The target is a Chloroflexota protein that contains a cold-shock domain. The site considered here spans β-strands rich in phenylalanine, together with nearby loop and helical residues, several of them charged.

Target sequence: MNYRDEYHVCEQCGKKFVFRVEEQRTQAELGFEVNTPSRCPKCRQQSEPEPGLRPGIVKFYDQSKGFGFIIEQSGAEVFFHRTGITGDVDAVTQEHAEVWYELEMTDRGPQAINVMSRV

The binder is a 121-residue nanobody with this starting sequence: EVQLVESGGGLVQPGGSLRLSCAASGSLGIIVGEAWYRQAPGKGRELVAGIFWNGYTEYADSVKGRFTISRDNAKNTLYLQMNSLRPEDTAVYYCAFDIHNASDGEVYEYWGQGTLVTVSS

Backbone model:
């Protein structure tokens, strides 16, 4: 499927934003279903995250330092720490692992918690 | 470009205190974690204390109860309060920041040049 830039209105701030082809292709290349985000990139970073499990893919995990990043459905990257992993640590900490996760706000912004394998 | 500048090192008597600072400047992405390391002559570099994005801290056993890591997010500055200093704490202390670079999506580790702490009578 060929993608093209899509213009949408942020449900939070009401401003127009672009769902760029690059973001759409990133979702597809990572194995996600391509879904239109409801909020602009700025509001997604500033507001309290929506509750519930989200699909993600582990970009990498640093075994010695105990942190990594998850590629979100939007193509953005979110930090997670080993303390946020639930269940099988070895399964979750592999590069490109398919995971479920939730977002939690910290004083520096969102982090992923309850990170678990999607199997 | 990211630059880290340590300060606060010096000569102190056993039982004394020092406060180290590490100011980060430049094109900062997401600061994933910050840490203090130290290296004594003839020894390997060891973690002293670390603090992560989520505020979780960790300490080497040898410094627990004596050292406190903290940060000022508004100033992008990392601190190490060192109390009850001992001669074995003598080392060059380095700050290190792990920074997620938005332009390429990679995490890079940046180091300061180090500040010498000497604990001697």
């Amino acid at each position: 499927m060929n993608y093209r830039d899509e213009y949408h209105v942020c449900e939070q701030c009401g401003k127009k934003f672009v769902f760029r082809v690059e973001e759409q292709r990133t979702q597809a290349e990572l194995g996600f279903e391509v879904n239109t985000p409801s909020r602009c990139p700025k509001c997604r970073q500033q507001s309290e995250p929506e509750p519930g499990l989200r699909p993600g893919i582990v970009k990498f995990y640093d075994q010695s330092k105990g942190f990594g990043f998850i590629i979100e459905q939007s193509g953005a990257e979110v930090f997670f720490h080993r303390t946020g992993i639930t269940g099988d640590v070895d399964a979750v900490t592999q590069e490109h692992a398919e995971v479920w996760y939730e977002l939690e706000m910290t004083d520096r912004g969102p982090q992923a918690i309850n990170v678990m394998s999607r199997v | 470009e990211v630059q880290l500048v340590e300060s606060g090192g010096g000569l102190v008597q056993p039982g004394g205190s020092l406060r180290l600072s590490c100011a980060a400047s430049g094109s900062l992405g997401i600061i994933v974690g910050e840490a203090w390391y130290r290296q004594a002559p003839g020894k390997g570099r060891e973690l002293v204390a670390g603090i992560f994005w989520n505020g979780y801290t960790e300490y080497a056993d040898s410094v627990k109860g004596r050292f406190t890591i903290s940060r000022d997010n508004a100033k992008n500055t990392l601190y190490l309060q060192m109390n009850s200093l001992r001669p074995e704490d003598t080392a060059v202390y380095y700050c290190a920041f792990d920074i997620h670079n938005a332009s390429d999506g990679e995490v890079y580790e940046y180091w300061g040049q180090g500040t010498l702490v000497t604990v001697s009578s």

Residues are numbered sequentially along each chain, not by an antibody scheme. Each design makes one change to the current lead, meaning the best binder so far. None of these binders has been made or tested, so all structures and binding effects are computed predictions.

## Design 1: Asn54Lys

The model suggests that Asn54Lys, in CDR2, leaves affinity lower than that of the starting nanobody. Neither version has a reliable placement on the target, so contacts cannot explain the loss. The starting sequence remains the current lead.

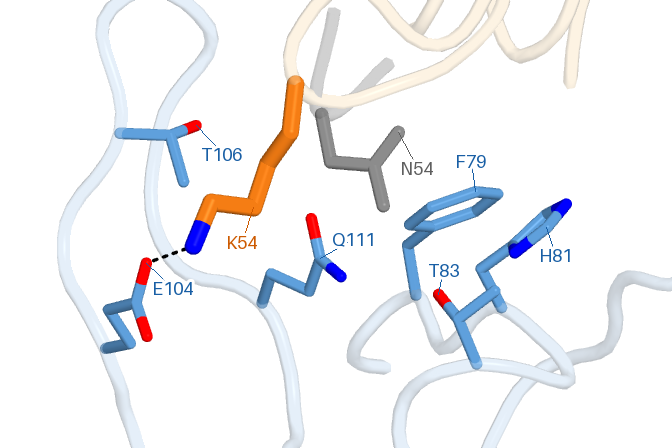
Asn54Lys, with the old side chain in gray, the new one in orange, and target residues including Phe79, His81 and Gln111 in blue. Only one of the repeated predictions is pictured each time, with dashes for its possible hydrogen bonds; the discussion ignores those that don't recur across predictions.

## Design 2: His100Tyr

For predicted binding, His100Tyr in CDR3 is inconsequential. Whereas the current lead has an uncertain placement, this design sets Tyr100 against target Phe60 and Phe69, with hydrogen bonds to target Lys59 and Glu77. These contacts bring no clear advantage, and the change is dropped.

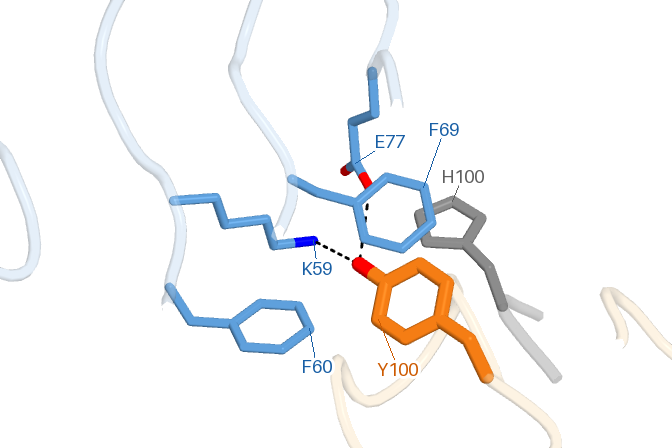
His100Tyr with target Lys59, Phe60, Phe69 and Glu77.

## Design 3: Phe52Ile

Phe52Ile leaves predicted affinity about as it is. A branched aliphatic group replaces an aromatic ring in CDR2, but the binding geometry is unresolved with either. Phe52 stays.

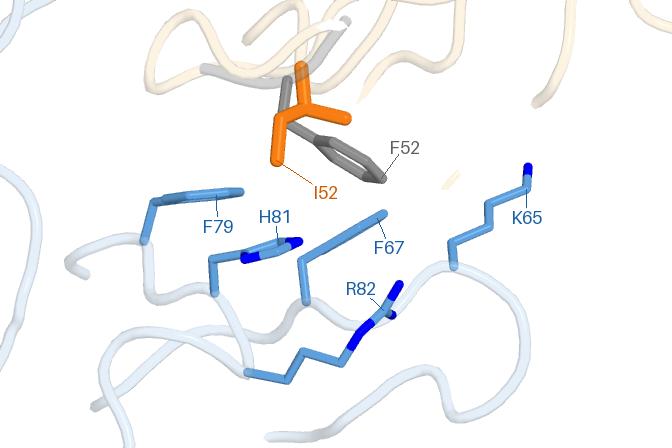
Phe52Ile with target Lys65, Phe67 and His81.

## Design 4: Asp98Thr

With Asp98Thr, the modelled complex seems about as tightly bound. Removing this negative charge from CDR3 does not settle how the nanobody docks, and Asp98 is retained.

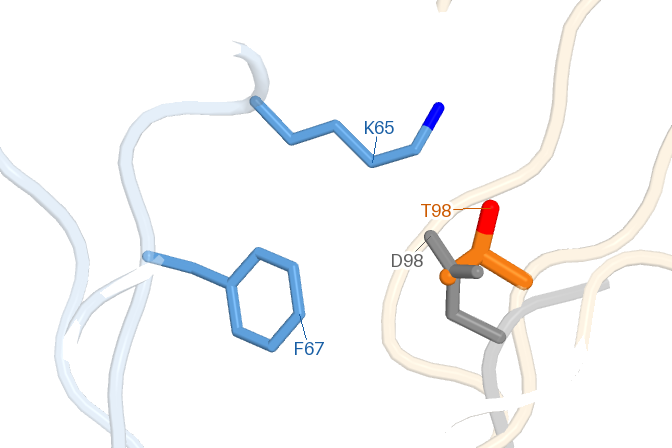
Asp98Thr with target Lys65 and Phe67.

## Design 5: Tyr56His

Relative to the current lead, Tyr56His keeps computed affinity near baseline. The CDR2 ring becomes smaller and more polar, with no dependable contacts before or after. The change is not kept.

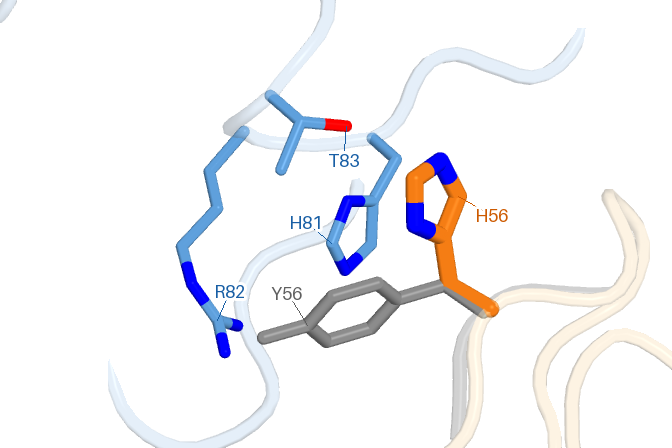
Tyr56His with target His81, Arg82 and Thr83.

## Design 6: Asn54Thr

The model suggests that Asn54Thr leaves affinity lower than before. An amide gives way to a branched, hydroxyl-bearing side chain, but both complexes are too uncertain to show why that matters. Asn54 stays.

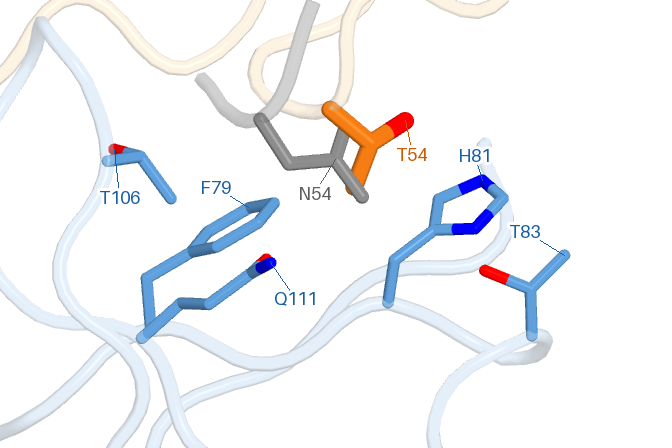
Asn54Thr with target Phe79, His81, Thr83 and Gln111.

## Design 7: His100Arg

For binding to the target, His100Arg is predicted to make little difference. The long, positive side chain leaves the docking undefined, and histidine is retained.

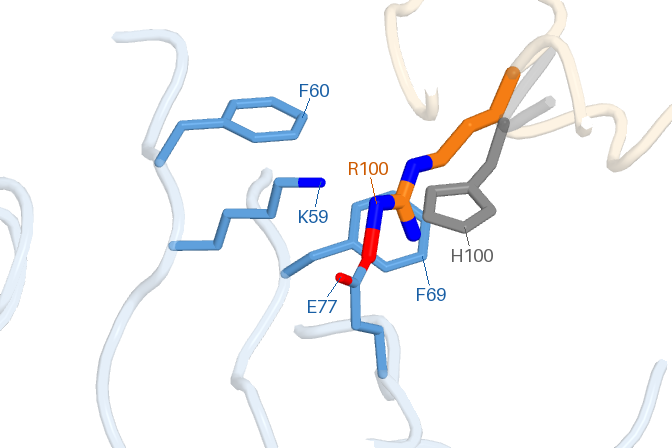
His100Arg with target Lys59, Phe60, Phe69 and Glu77.

## Design 8: Asp98Tyr

Asp98Tyr weakens predicted affinity and is discarded. Because threonine removes the same charge without evident cost, the bulk of tyrosine may be responsible, although there are no reliable contacts to confirm this.

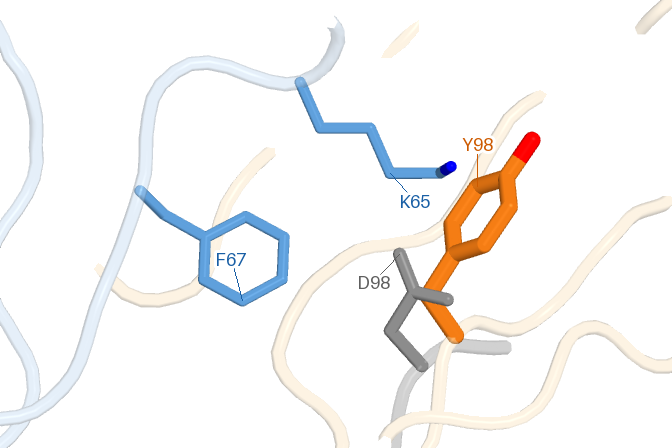
Asp98Tyr with target Lys65 and Phe67.

## Design 9: Trp53Leu

With Trp53Leu, the modelled complex seems far more tightly bound. The previously uncertain placement becomes well defined, with Leu53 of CDR2 resting against target Phe79 and Arg108. Leucine may fit beside the phenyl ring and the arginine's hydrocarbon stem where tryptophan is too large. This design becomes the current lead.

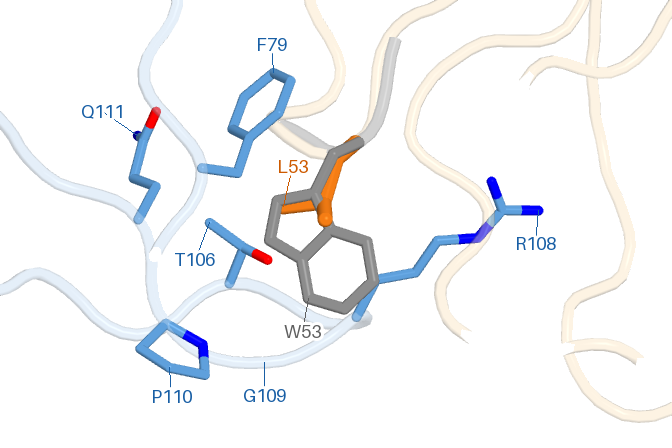
Trp53Leu with target Phe79, Thr106 and Arg108.

## Design 10: Tyr56Phe

With the Leu53 lead as the baseline, Tyr56Phe keeps predicted affinity roughly level. Both rings lie against target His81 and Thr83, which suggests that the tyrosine hydroxyl contributes little. Tyr56 is retained.

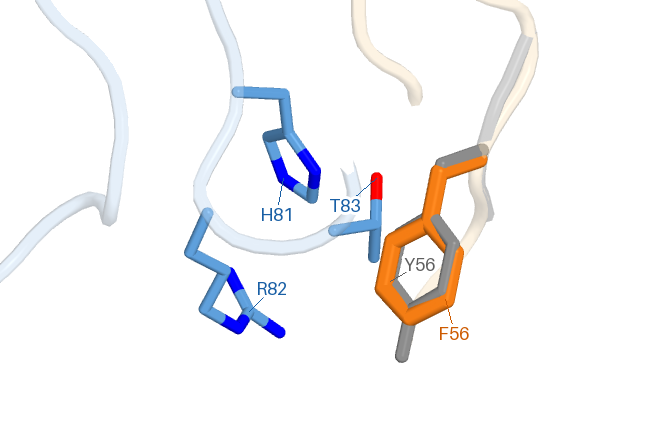
Tyr56Phe with target His81, Arg82 and Thr83.

## Design 11: Leu53Lys

The model suggests that Leu53Lys leaves affinity far lower than before. Lysine still contacts target Phe79 and Arg108, and adds hydrogen bonds to the backbone of target Arg108 and Pro110. Elsewhere, binder Asn54 gains a hydrogen bond to target His81, while binder Arg71 loses its salt bridge to target Asp107. That loss, together with partly burying a positive charge beside an arginine, probably outweighs the new bonds. Leu53 stays.

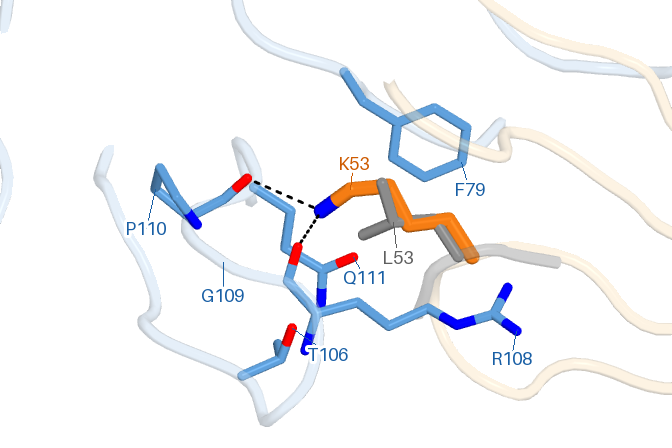
Leu53Lys with target Phe79, Arg108 and Pro110.

## Design 12: Glu34Gly

For predicted binding, Glu34Gly in CDR1 is very harmful. Glutamate forms a salt bridge with target Arg108, whereas glycine makes no lasting contact. Binder Ile31 also parts from that arginine, and framework residues Arg71 and Asn73 lose their salt bridge and hydrogen bond, respectively, to target Asp107. A new contact between binder Asp98 and target Phe67 does not compensate. Glu34 appears to anchor this target loop and is retained.

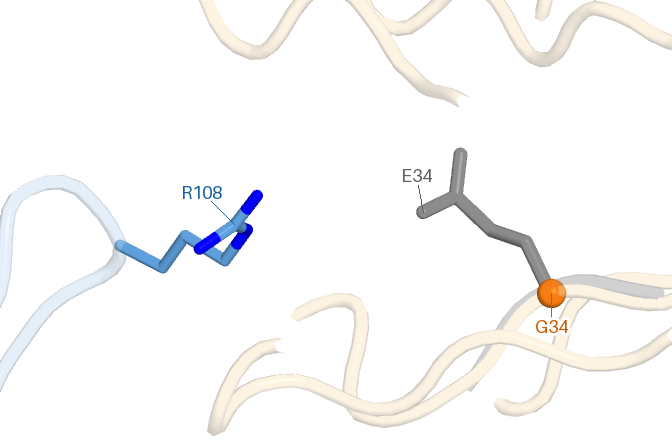
Glu34Gly with target Arg108.

## Design 13: Tyr56Ser

Tyr56Ser weakens computed affinity and is dropped. Serine only grazes target His81 and Thr83, on which tyrosine rests. Since phenylalanine is tolerated, the ring's broad surface probably matters more than a hydroxyl.

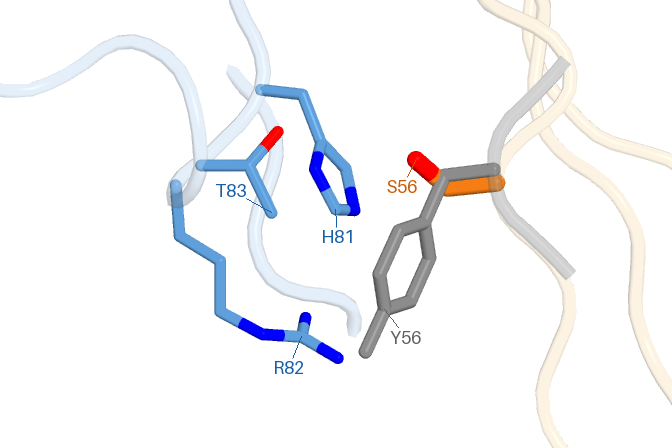
Tyr56Ser with target His81, Arg82 and Thr83.

## Design 14: Asn54Thr

With Asn54Thr, now made alongside Leu53, the modelled complex seems much more loosely bound. Threonine still touches target Phe79, His81 and Gln111 but lacks asparagine's hydrogen bonds to target Thr83 and Gln111. Its hydroxyl probably cannot match the reach and geometry of the amide. Asn54 stays.

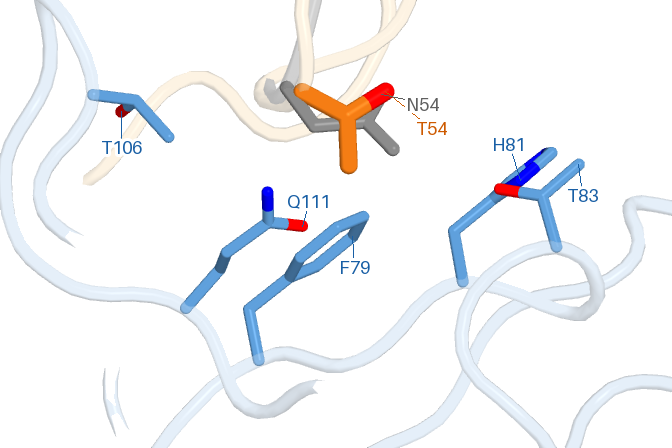
Asn54Thr with target Phe79, His81, Thr83 and Gln111.

## Design 15: Ala102Ser

Against the current lead, Ala102Ser keeps expected affinity near baseline. Neither residue engages the target consistently from this CDR3 position, so the added hydroxyl likely has no partner there. The change is not carried forward.

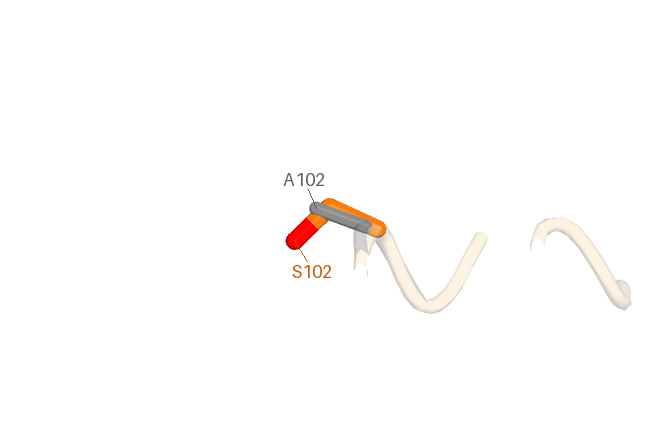
Ala102Ser, with no target residue close enough to be drawn.

## Design 16: Leu53His

The model suggests that Leu53His leaves affinity much lower than before. Histidine keeps leucine's contacts with target Phe79 and Arg108 and adds a hydrogen bond to that arginine's backbone, but binder Phe52 loses contact with target Phe67. A rigid, polar ring may fit poorly here and disturb its neighbour. Leu53 is retained.

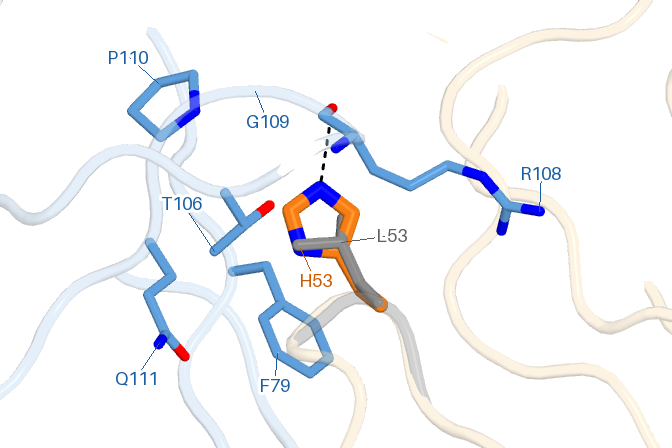
Leu53His with target Phe79, Thr106 and Arg108.

## Design 17: Val32Ala

For binding to the target, Val32Ala in CDR1 is predicted to be beneficial. Like valine, alanine touches target Phe67, Phe69 and Phe79. In addition, binder Ile30 now reaches target Phe69, and binder Asp98 reaches target Phe67. The smaller side chain may let the surrounding loops settle closer to this aromatic surface. The design, carrying Ala32 and Leu53, becomes the current lead.

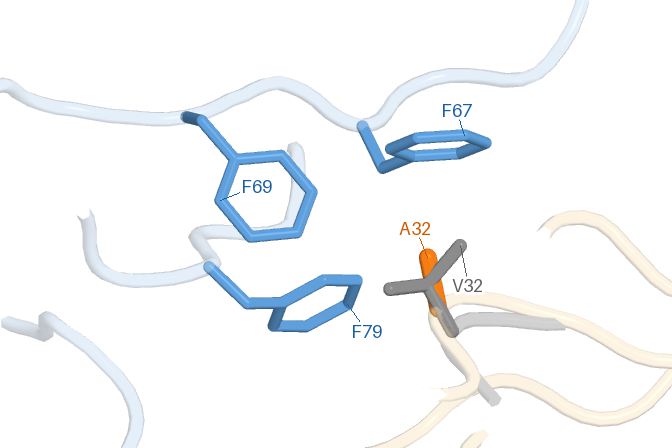
Val32Ala with target Phe67, Phe69 and Phe79.

## Design 18: Leu53Met

Leu53Met weakens predicted affinity. In the current lead, leucine contacts target Phe79, Thr106 and Arg108. Methionine trades Thr106 for target Gly109, and binder Asn54 no longer rests against target Gln111. Both side chains are nonpolar, so leucine's compact, branched shape seems to matter too. The change is dropped.

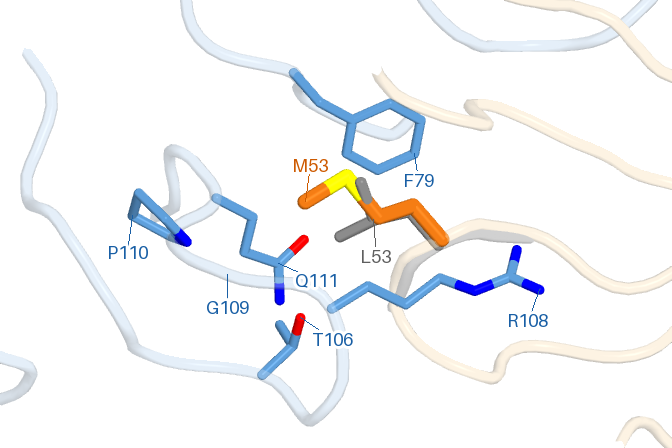
Leu53Met with target Phe79, Thr106, Arg108 and Gly109.

## Design 19: Tyr56Asp

With Tyr56Asp, the modelled complex seems more loosely bound. Aspartate replaces the ring's packing against target His81 and Thr83 with hydrogen bonds to both. Meanwhile, binder Asn54 loses its hydrogen bond to target Thr83, and binder Glu58 its salt bridge to target Arg82. The new bonds apparently do not repay the missing ring and disturbed neighbours, and Tyr56 stays.

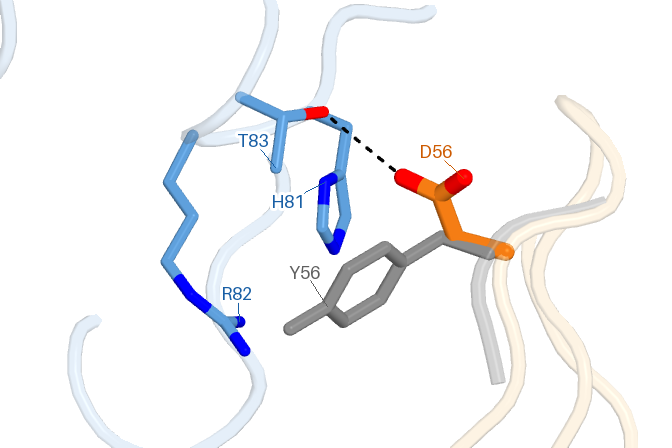
Tyr56Asp with target His81, Arg82 and Thr83.

## The final design and its interface

The best overall is design 17, which combines Trp53Leu with Val32Ala. It is predicted to bind far better than the starting nanobody, and its interface is modelled with confidence.

Final sequence: EVQLVESGGGLVQPGGSLRLSCAASGSLGIIAGEAWYRQAPGKGRELVAGIFLNGYTEYADSVKGRFTISRDNAKNTLYLQMNSLRPEDTAVYYCAFDIHNASDGEVYEYWGQGTLVTVSS

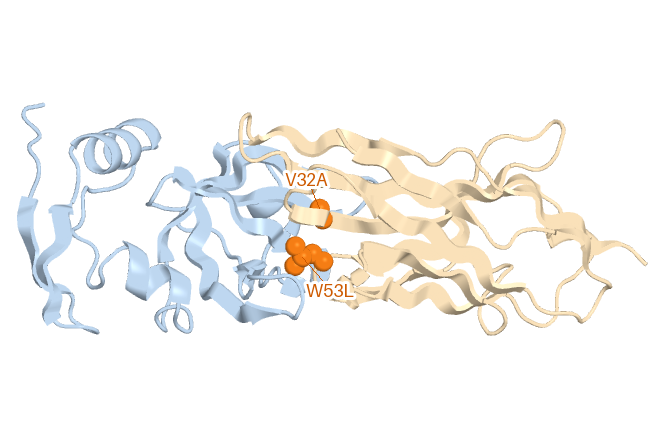
The whole final complex, with the target in pale blue, the binder in pale orange, and the changed side chains Ala32 and Leu53 as orange spheres.

The predictions favor modestly sized nonpolar side chains against the target's phenylalanines: alanine over valine at binder position 32, and leucine over tryptophan, lysine, histidine or methionine at 53. Around these, they favor an acidic residue at 34 to pair with target Arg108, asparagine at 54 to hydrogen-bond with target Thr83, and an aromatic ring at 56 to cover target His81 and Thr83.

Other contacts complete the modelled interface, though their individual value is not established. Binder Phe52, His100 and Val107 extend coverage of the aromatic surface. Salt bridges join binder Glu58 to target Arg82, binder Arg71 to target Asp107, and binder Asp98 and Glu109 to target Lys65.

The predictions disfavor bulky or polar residues at binder position 53, and removal of the acid at 34, the amide at 54 or the ring at 56. At positions 53 and 56, they favor well-fitted packing that preserves neighbouring contacts over additional hydrogen bonds.